The starting design is a 120-residue nanobody (VHH) modelled against 6-carboxytetrahydropterin synthase from Sarcina, possibly a single domain of the enzyme.

Target: MNYQYKFKFYVSARHYSNIAGTPTILHPHTWELTLLLTTSNNQLIQFSYLESKISQYLKNFEQKSLNTLEVFINKNCTTEDIAYTFFEDLSNVVLKDDIVLDCLELSENPTRTFIVKR

Starting nanobody: QVQLQESGGGLVQAGGSLRLSCAASGSTSIFIVMGWYRQAPGKQRELVAHSDNSGYIDYADSVKGRFTISRDNAKNTVYLQMNSLKPEDTAVYYCNANGFGSRGKNEHYWGQGTQVTVSS

Predicted starting complex, target first:
Amino acid sequence: MNYQYKFKFYVSARHYSNIAGTPTILHPHTWELTLLLTTSNNQLIQFSYLESKISQYLKNFEQKSLNTLEVFINKNCTTEDIAYTFFEDLSNVVLKDDIVLDCLELSENPTRTFIVKR
Amino acid sequence: QVQLQESGGGLVQAGGSLRLSCAASGSTSIFIVMGWYRQAPGKQRELVAHSDNSGYIDYADSVKGRFTISRDNAKNTVYLQMNSLKPEDTAVYYCNANGFGSRGKNEHYWGQGTQVTVSS
């Protein structure tokens, strides 16, 4: 029997990207994040503890112009680039508690979701 | 090779005004965002204001109503009008430009900084 924890978060920020050779302007999005996490040995953990750690990481992006952040230099700053960055960074954040981030889903609107899986 | 050159810093009494300028040279890049950051002694560099090429403007809460950013896209120049200056505005002010570089990747460029000192 396998257990996973599922969390949803929202990040509101601005970005620009190069879509099919046409640059966008700096514009706002609210992204929905869905995270699936596995604890060591199916150990139970409080939801509020995990939520707090993840929220603390995501606060660094809230209401920012993402392209101006160091972590997004040398990227196109698309939803895919953002999802990959969040996946790598959050994987490291939760690994300190022996928790594995299995999947991150990032949606800029209800019809499009980019998924990063282990 | 892109170079950003700040000018207009100096010493001013509290309540006074300064106007900073930053001109970009050597650029074939499109700058989407241009703006100003500042770093006071012992503090981290913080955003003061930035403006994009379509008229979006963002200010730090601490400068809203006192500072005005503007840009001249034809000259690749960004300005910061600083009014009602306070001692806490004392910092090195850095120009920053963000845009697409080679192959459409997000890049940023920094100036060397100009000192602003506000005496009480």

Numbering is sequential along each chain and follows no antibody scheme. The nanobody sits mainly on target loops. CDR1 rests on the target's Tyr16, CDR2 meets Arg14, Leu26 and Ser65, and CDR3 reaches from Tyr16 and Pro23 to the stretch between Asn67 and Lys75. All structures and effects here are computed, not measured. Each mutant is built on, and compared with, the best design so far, called the incumbent.

## Mutant 1

The binder takes glutamate in place of Asp52, glycine in place of Tyr56 and valine in place of His108. On the target, Asp52 touches Leu26, Tyr56 lies against Arg14 and Leu26, and His108 hydrogen-bonds to Glu70 and touches Ile73. The predicted effect is negative. No reliable pose emerges, so the cause is unresolved.

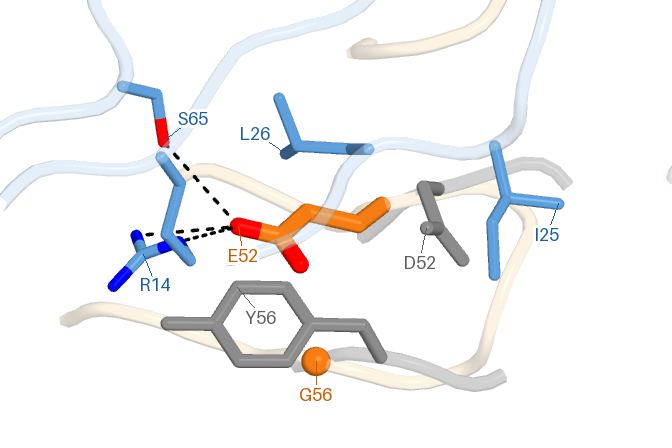
Glu52 and Gly56 near target Arg14, Leu26 and Ser65, with old side chains gray, new ones orange and target residues blue. The close-ups each come from a single predicted structure, whose polar contacts are dashed; the discussion ignores those that don't recur across predictions.

## Mutant 2

Aspartate goes in place of Tyr56, the Arg14 and Leu26 contact, and proline in place of Asn106. Asn106 hydrogen-bonds to the target's Tyr16 and the backbone of Asn67 and Phe72, while its own backbone pairs with Asn74 and Lys75. The calculation strongly disfavors the pair, and the complex becomes uncertain. Proline, lacking both a backbone NH and a side-chain amide, may dismantle this network.

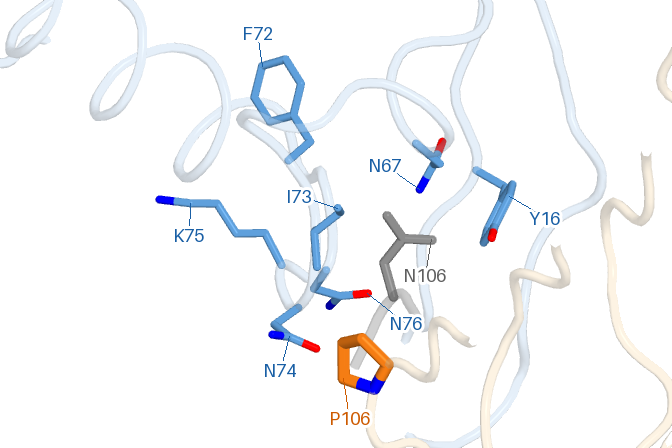
Proline in place of Asn106, among target Tyr16, Asn67 and Phe72 to Asn76.

## Mutant 3

This mutant has phenylalanine in place of Gly99, whose backbone hydrogen-bonds to target Tyr16, and aspartate in place of Glu107, which grazes Ile73. The predicted effect is strongly negative, with no dependable placement. A ring may not fit where glycine approaches so closely.

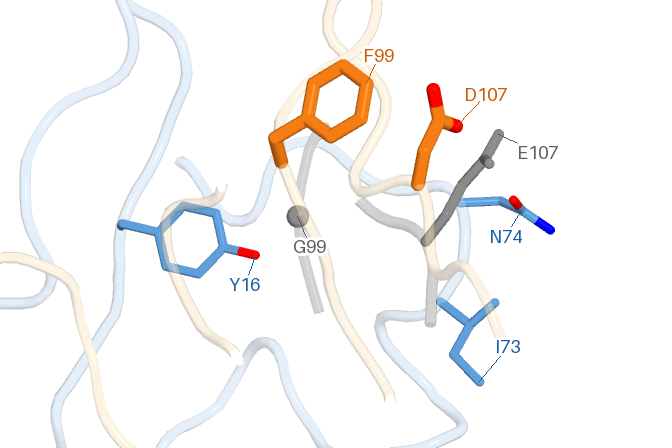
Phe99 and Asp107 with target Tyr16, Ile73 and Asn74.

## Mutant 4

The sole substitution is serine in place of Phe100, which lies against target Tyr16, Ser17, Asn18 and Pro23. The calculation favors it, and it becomes the incumbent. Serine hydrogen-bonds to Asn18 and still touches Pro23. Elsewhere, binder Ile32 gains Leu26, and His50 loses its bond to Ser65. A small hydroxyl probably suits this partly polar patch better than a bulky ring.

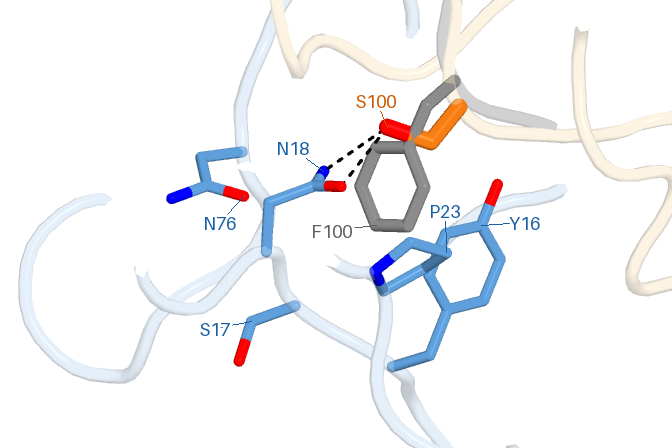
Serine in place of Phe100, beside target Tyr16, Asn18 and Pro23.

## Mutant 5

Glutamate in place of Asp52 accompanies leucine in place of Lys105. Asp52 now forms a salt bridge with target Arg14 and touches Leu26, while Lys105 rests on Asn74 and Lys75. The predicted effect is neutral, and the incumbent stays. Both keep those contacts, and Glu52 adds packing on Arg14 and a hydrogen bond to Ser65, without evident benefit.

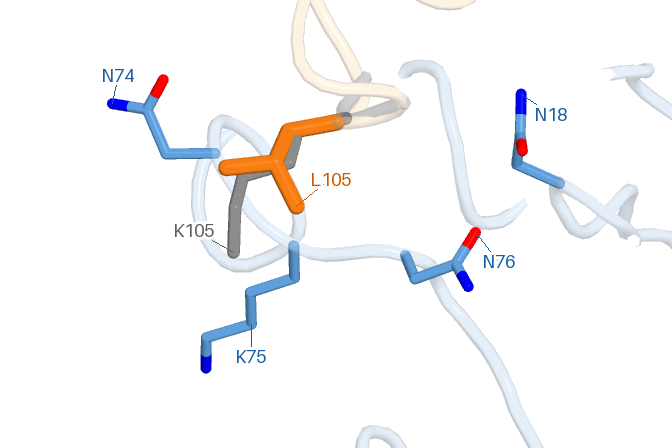
Leucine in place of Lys105, by target Asn74 and Lys75.

## Mutant 6

The substitutions are phenylalanine in place of Tyr56, aspartate in place of Ser100 and aspartate in place of Gly104. Tyr56 leans on target Arg14; Ser100 and the Gly104 backbone hydrogen-bond to Asn18. This set is heavily disfavored and yields no trustworthy pose. Placing two carboxylates near Asn18 could be costly.

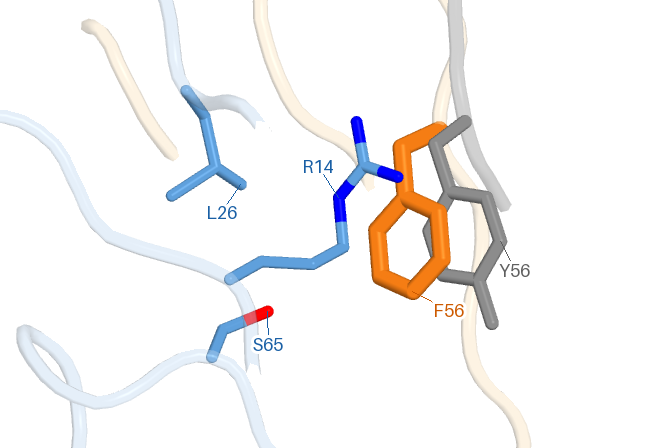
Phenylalanine in place of Tyr56, near target Arg14, Leu26 and Ser65.

## Mutant 7

Methionine stands in place of Val33, which touches target Thr68, and tyrosine in place of Asn53, which touches Ile25 and hydrogen-bonds to the Leu26 backbone. The calculation shows no real preference, leaving the incumbent unchanged. Met33 and Tyr56 gain Leu26, but Ile32 loses it and Tyr53 finds no lasting partner. The Arg14 salt bridge and Ser100's bond to Asn18 also go, so gains and losses may cancel.

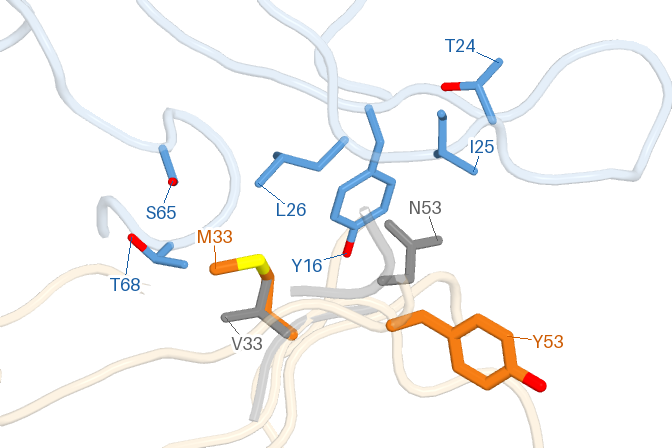
Met33 and Tyr53 with target Ile25, Leu26 and Thr68.

## Mutant 8

Here the binder has threonine in place of Ile32, serine in place of Asp52 and phenylalanine in place of Ser54. Ile32 covers target Tyr16, Pro23 and Leu26, Asp52 pairs with Arg14, and Ser54 hydrogen-bonds to Arg14 and touches Ile25. The predicted effect is large and negative, and the docking is uncertain. Removing both polar partners of Arg14 is a plausible cause.

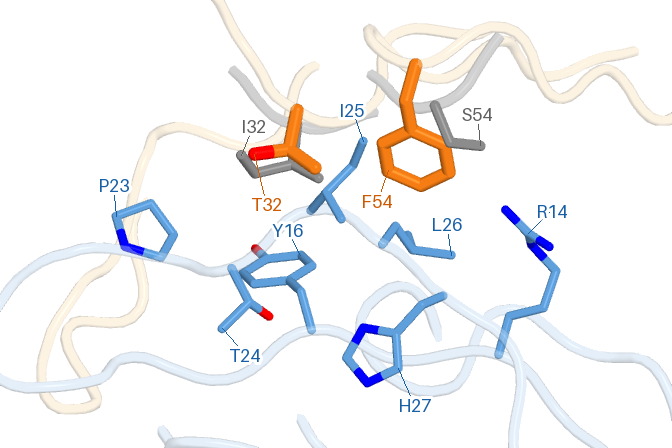
Phe54 and Thr32 overlaid on the incumbent's pose, near target Arg14, Tyr16, Ile25 and Leu26.

## Mutant 9

Methionine in place of Ile32 and glutamate in place of Asp52 join valine in place of Asn98. Ile32 and Asp52 hold the contacts just described; Asn98 hydrogen-bonds to target Tyr16 and the Asn67 backbone and touches Thr68. The predicted effect is positive, and all three substitutions carry forward.

Met32 keeps Tyr16 and Pro23, Glu52 holds Arg14 and reaches Ser65, and Val98 packs against Asn67 and Thr68. Binder His108 moves its hydrogen bond from the Thr68 backbone to that of Asn67, perhaps compensating for Asn98. No single substitution can take the credit.

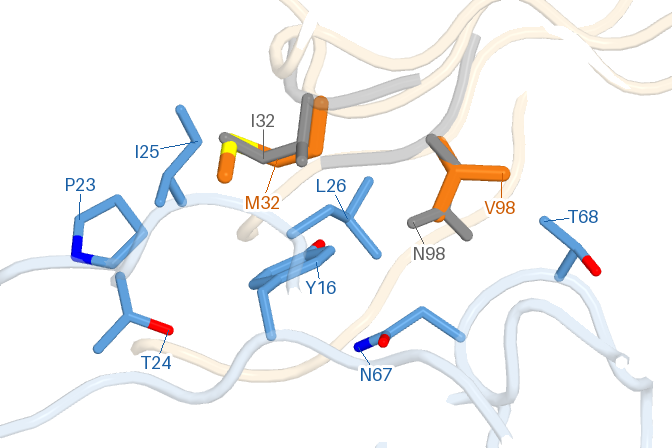
Met32 and Val98 with target Tyr16, Pro23, Asn67 and Thr68.

## Mutant 10

Asparagine goes in place of Gly101, which has no stable target contact, and leucine in place of Lys105, against Asn74 and Lys75. Favored by the calculation, this pair becomes the incumbent. Asn101 brushes Asn74, Leu105 keeps lysine's contacts, and binder His108 gains Leu69. Removing a positive charge beside Lys75 might help, but the same leucine brought no net gain in mutant 5, so Asn101 or the changed background may matter.

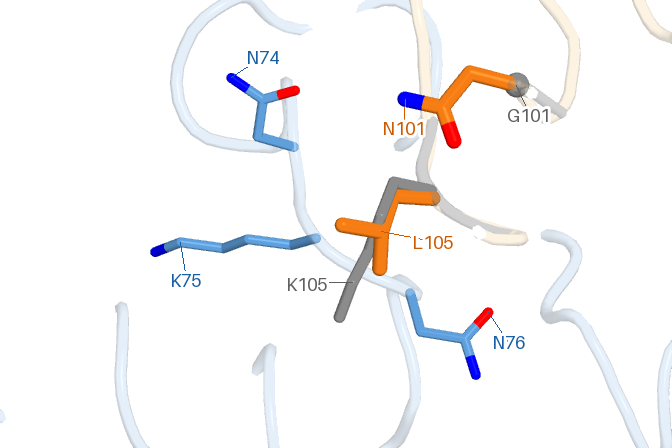
Leu105 and Asn101 near target Asn74, Lys75 and Asn76.

## Mutant 11

Glutamate is tried in place of Val98, which packs against target Asn67 and Thr68. The calculation strongly disfavors it. Glu98 hydrogen-bonds to Tyr16 but leaves Thr68, and Glu52 stops packing on Arg14. Since asparagine and valine both fit here, the likely problem is a longer, charged side chain without a countercharge.

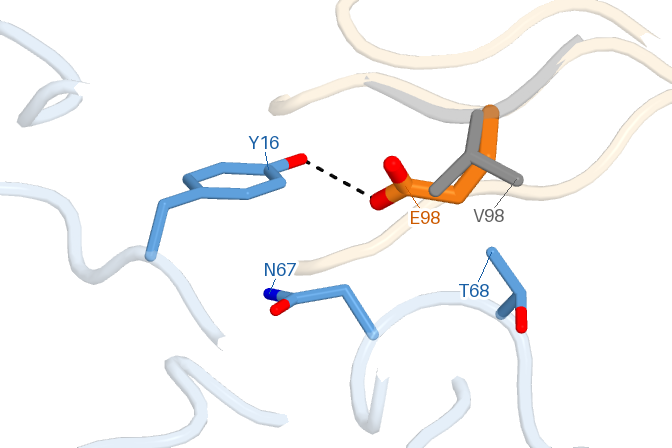
Glutamate in place of Val98, among target Tyr16, Asn67 and Thr68.

## Mutant 12

This mutant carries asparagine in place of Val33, glutamate in place of Gly99 and glutamine in place of Arg103. Val33 touches target Thr68, Gly99 bonds to Tyr16, and Arg103 skims Asn74. The predicted effect is sharply negative. Asn33 keeps Thr68, but Glu99 only grazes Tyr16, Gln103 disengages and His108 loses Leu69. As in mutant 3, position 99 may lack room for a side chain.

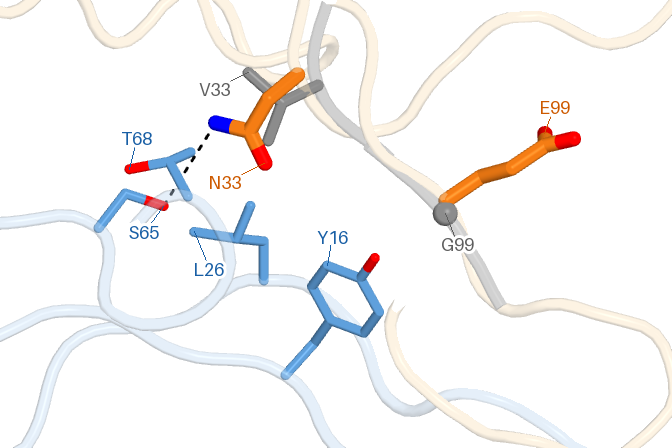
Asn33 and Glu99 with target Tyr16, Leu26 and Thr68.

## Mutant 13

Isoleucine in place of Ser54 and arginine in place of Tyr56 alter two contacts with target Arg14, while phenylalanine in place of Asn106 alters the CDR3 hydrogen-bond network. The combination is strongly disfavored, with no convincing pose. Charge repulsion at Arg14 and the missing amide could each contribute.

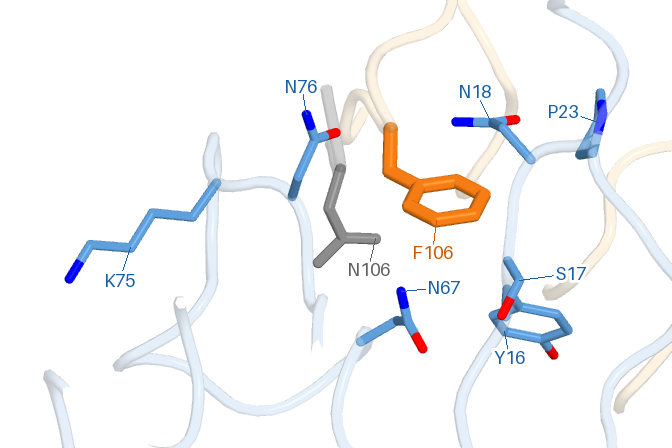
Phenylalanine in place of Asn106, near target Tyr16, Asn67 and Lys75.

## Mutant 14

Tyrosine goes in place of Glu52, the partner of target Arg14, Leu26 and Ser65. The predicted effect is strongly negative. Tyr52 retains Leu26 and Ser65 but loses the salt bridge. Binder Ser54 leaves Ile25, and Gly99 and Asn106 both lose their bonds to Tyr16. The lost charge and added bulk seem to unsettle the wider interface.

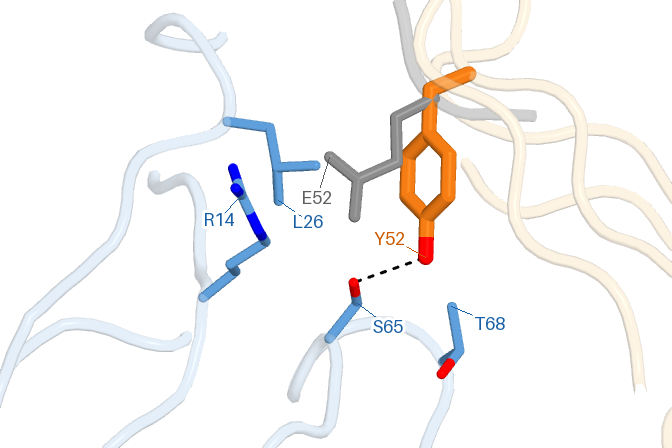
Tyrosine in place of Glu52, with target Arg14, Leu26 and Ser65.

## Mutant 15

Tyrosine in place of His50, which rests on target Thr68, comes with phenylalanine in place of Asp58, which makes no persistent contact. The calculation disfavors the pair. Tyr50 adds hydrogen bonds to Ser65 and Phe58 meets Lys64, while His108 loses Leu69. The new contacts do not explain the decline.

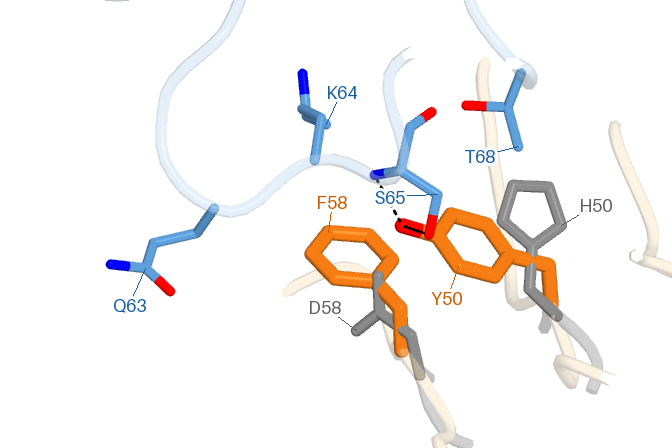
Tyr50 and Phe58 near target Lys64, Ser65 and Thr68.

## Mutant 16

Tyrosine in place of His50, the Thr68 contact, now accompanies threonine in place of Ser54, which holds target Arg14 and Ile25. The predicted effect is negligible, and the incumbent stands. Tyr50 again bonds to Ser65, while Thr54 loosens its hold and His108 loses Leu69. Asp58 gains a salt bridge with Lys64, hinting that its removal contributed to mutant 15's result.

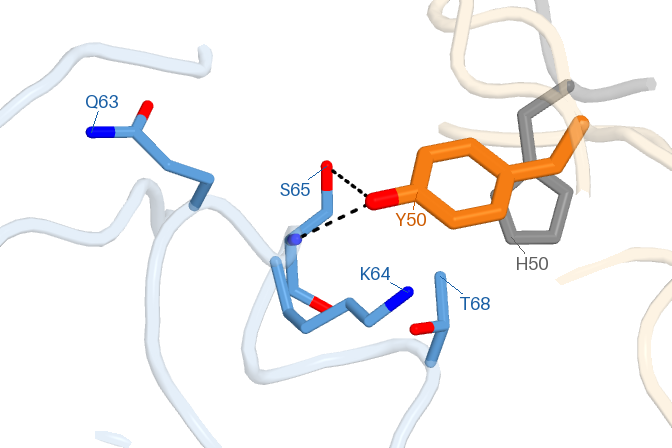
Tyrosine in place of His50, beside target Ser65 and Thr68.

## Mutant 17

Histidine goes in place of Tyr56, against target Arg14, and leucine in place of Asn106, the hydrogen-bond hub. The calculation disfavors this by a wide margin and settles on no pose. Leucine approximates asparagine's shape but cannot make its side-chain bonds, a likely cost.

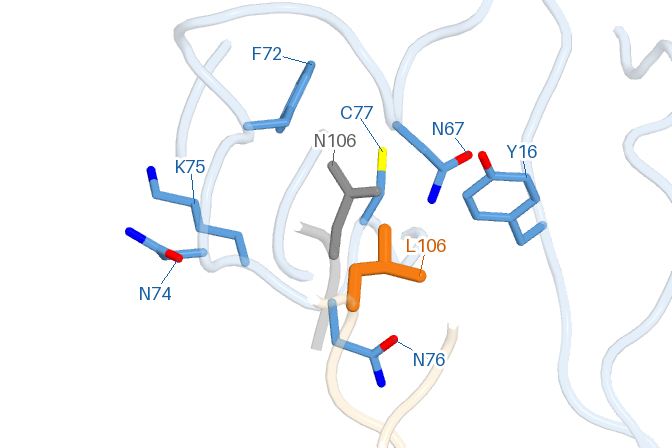
Leucine in place of Asn106, among target Tyr16, Asn67, Phe72 and Lys75.

## Mutant 18

Leucine is tried in place of His50, on target Thr68. The calculation is essentially indifferent, so the incumbent remains. Leu50 merely brushes Ser65, suggesting that histidine contributes little here.

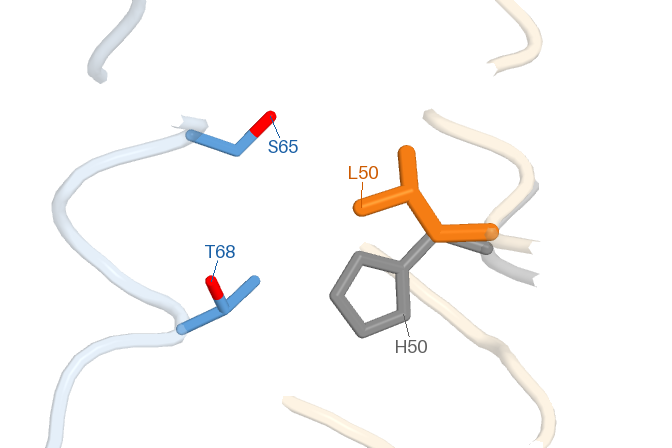
Leucine in place of His50, near target Ser65 and Thr68.

## The final design

The overall best is mutant 10, carrying Met32, Glu52, Val98, Ser100, Asn101 and Leu105. Its modelled interface is confident, and the calculation strongly favors it over the start.

Final nanobody: QVQLQESGGGLVQAGGSLRLSCAASGSTSIFMVMGWYRQAPGKQRELVAHSENSGYIDYADSVKGRFTISRDNAKNTVYLQMNSLKPEDTAVYYCNAVGSNSRGLNEHYWGQGTQVTVSS

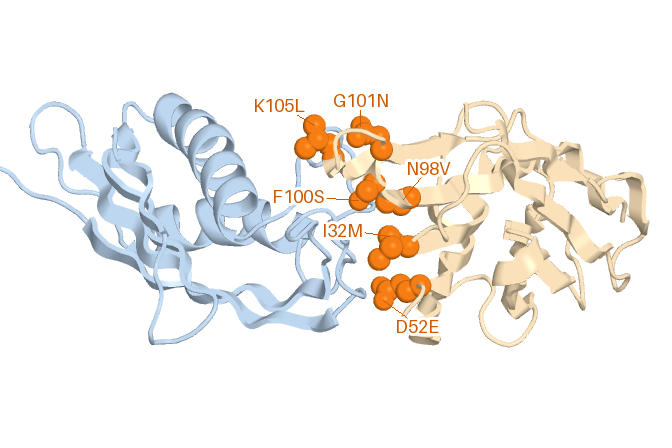
The final complex, with the target pale blue, the binder pale orange and substituted side chains as orange spheres.

## What this target wants

In CDR2, the predictions favor a carboxylate at binder position 52 facing target Arg14, supported by Ser54 and Tyr56. In CDR3, they favor Gly99 against Tyr16 and Asn106 bonding to Tyr16 and the Asn67 to Lys75 loop. Every mutant replacing Tyr56, Gly99 or Asn106 is disfavored, though none tests those positions alone.

Around this core, the preferred design has hydrophobic Met32 on Tyr16 and Pro23, compact, uncharged Val98 on Asn67 and Thr68, Leu105 on Asn74 and Lys75, and His108 along Asn67 to Ile73. Serine is favored over phenylalanine at 100, and position 50 appears tolerant. The clearest things to avoid, by prediction, are glutamate at 98 and tyrosine in place of the acid at 52.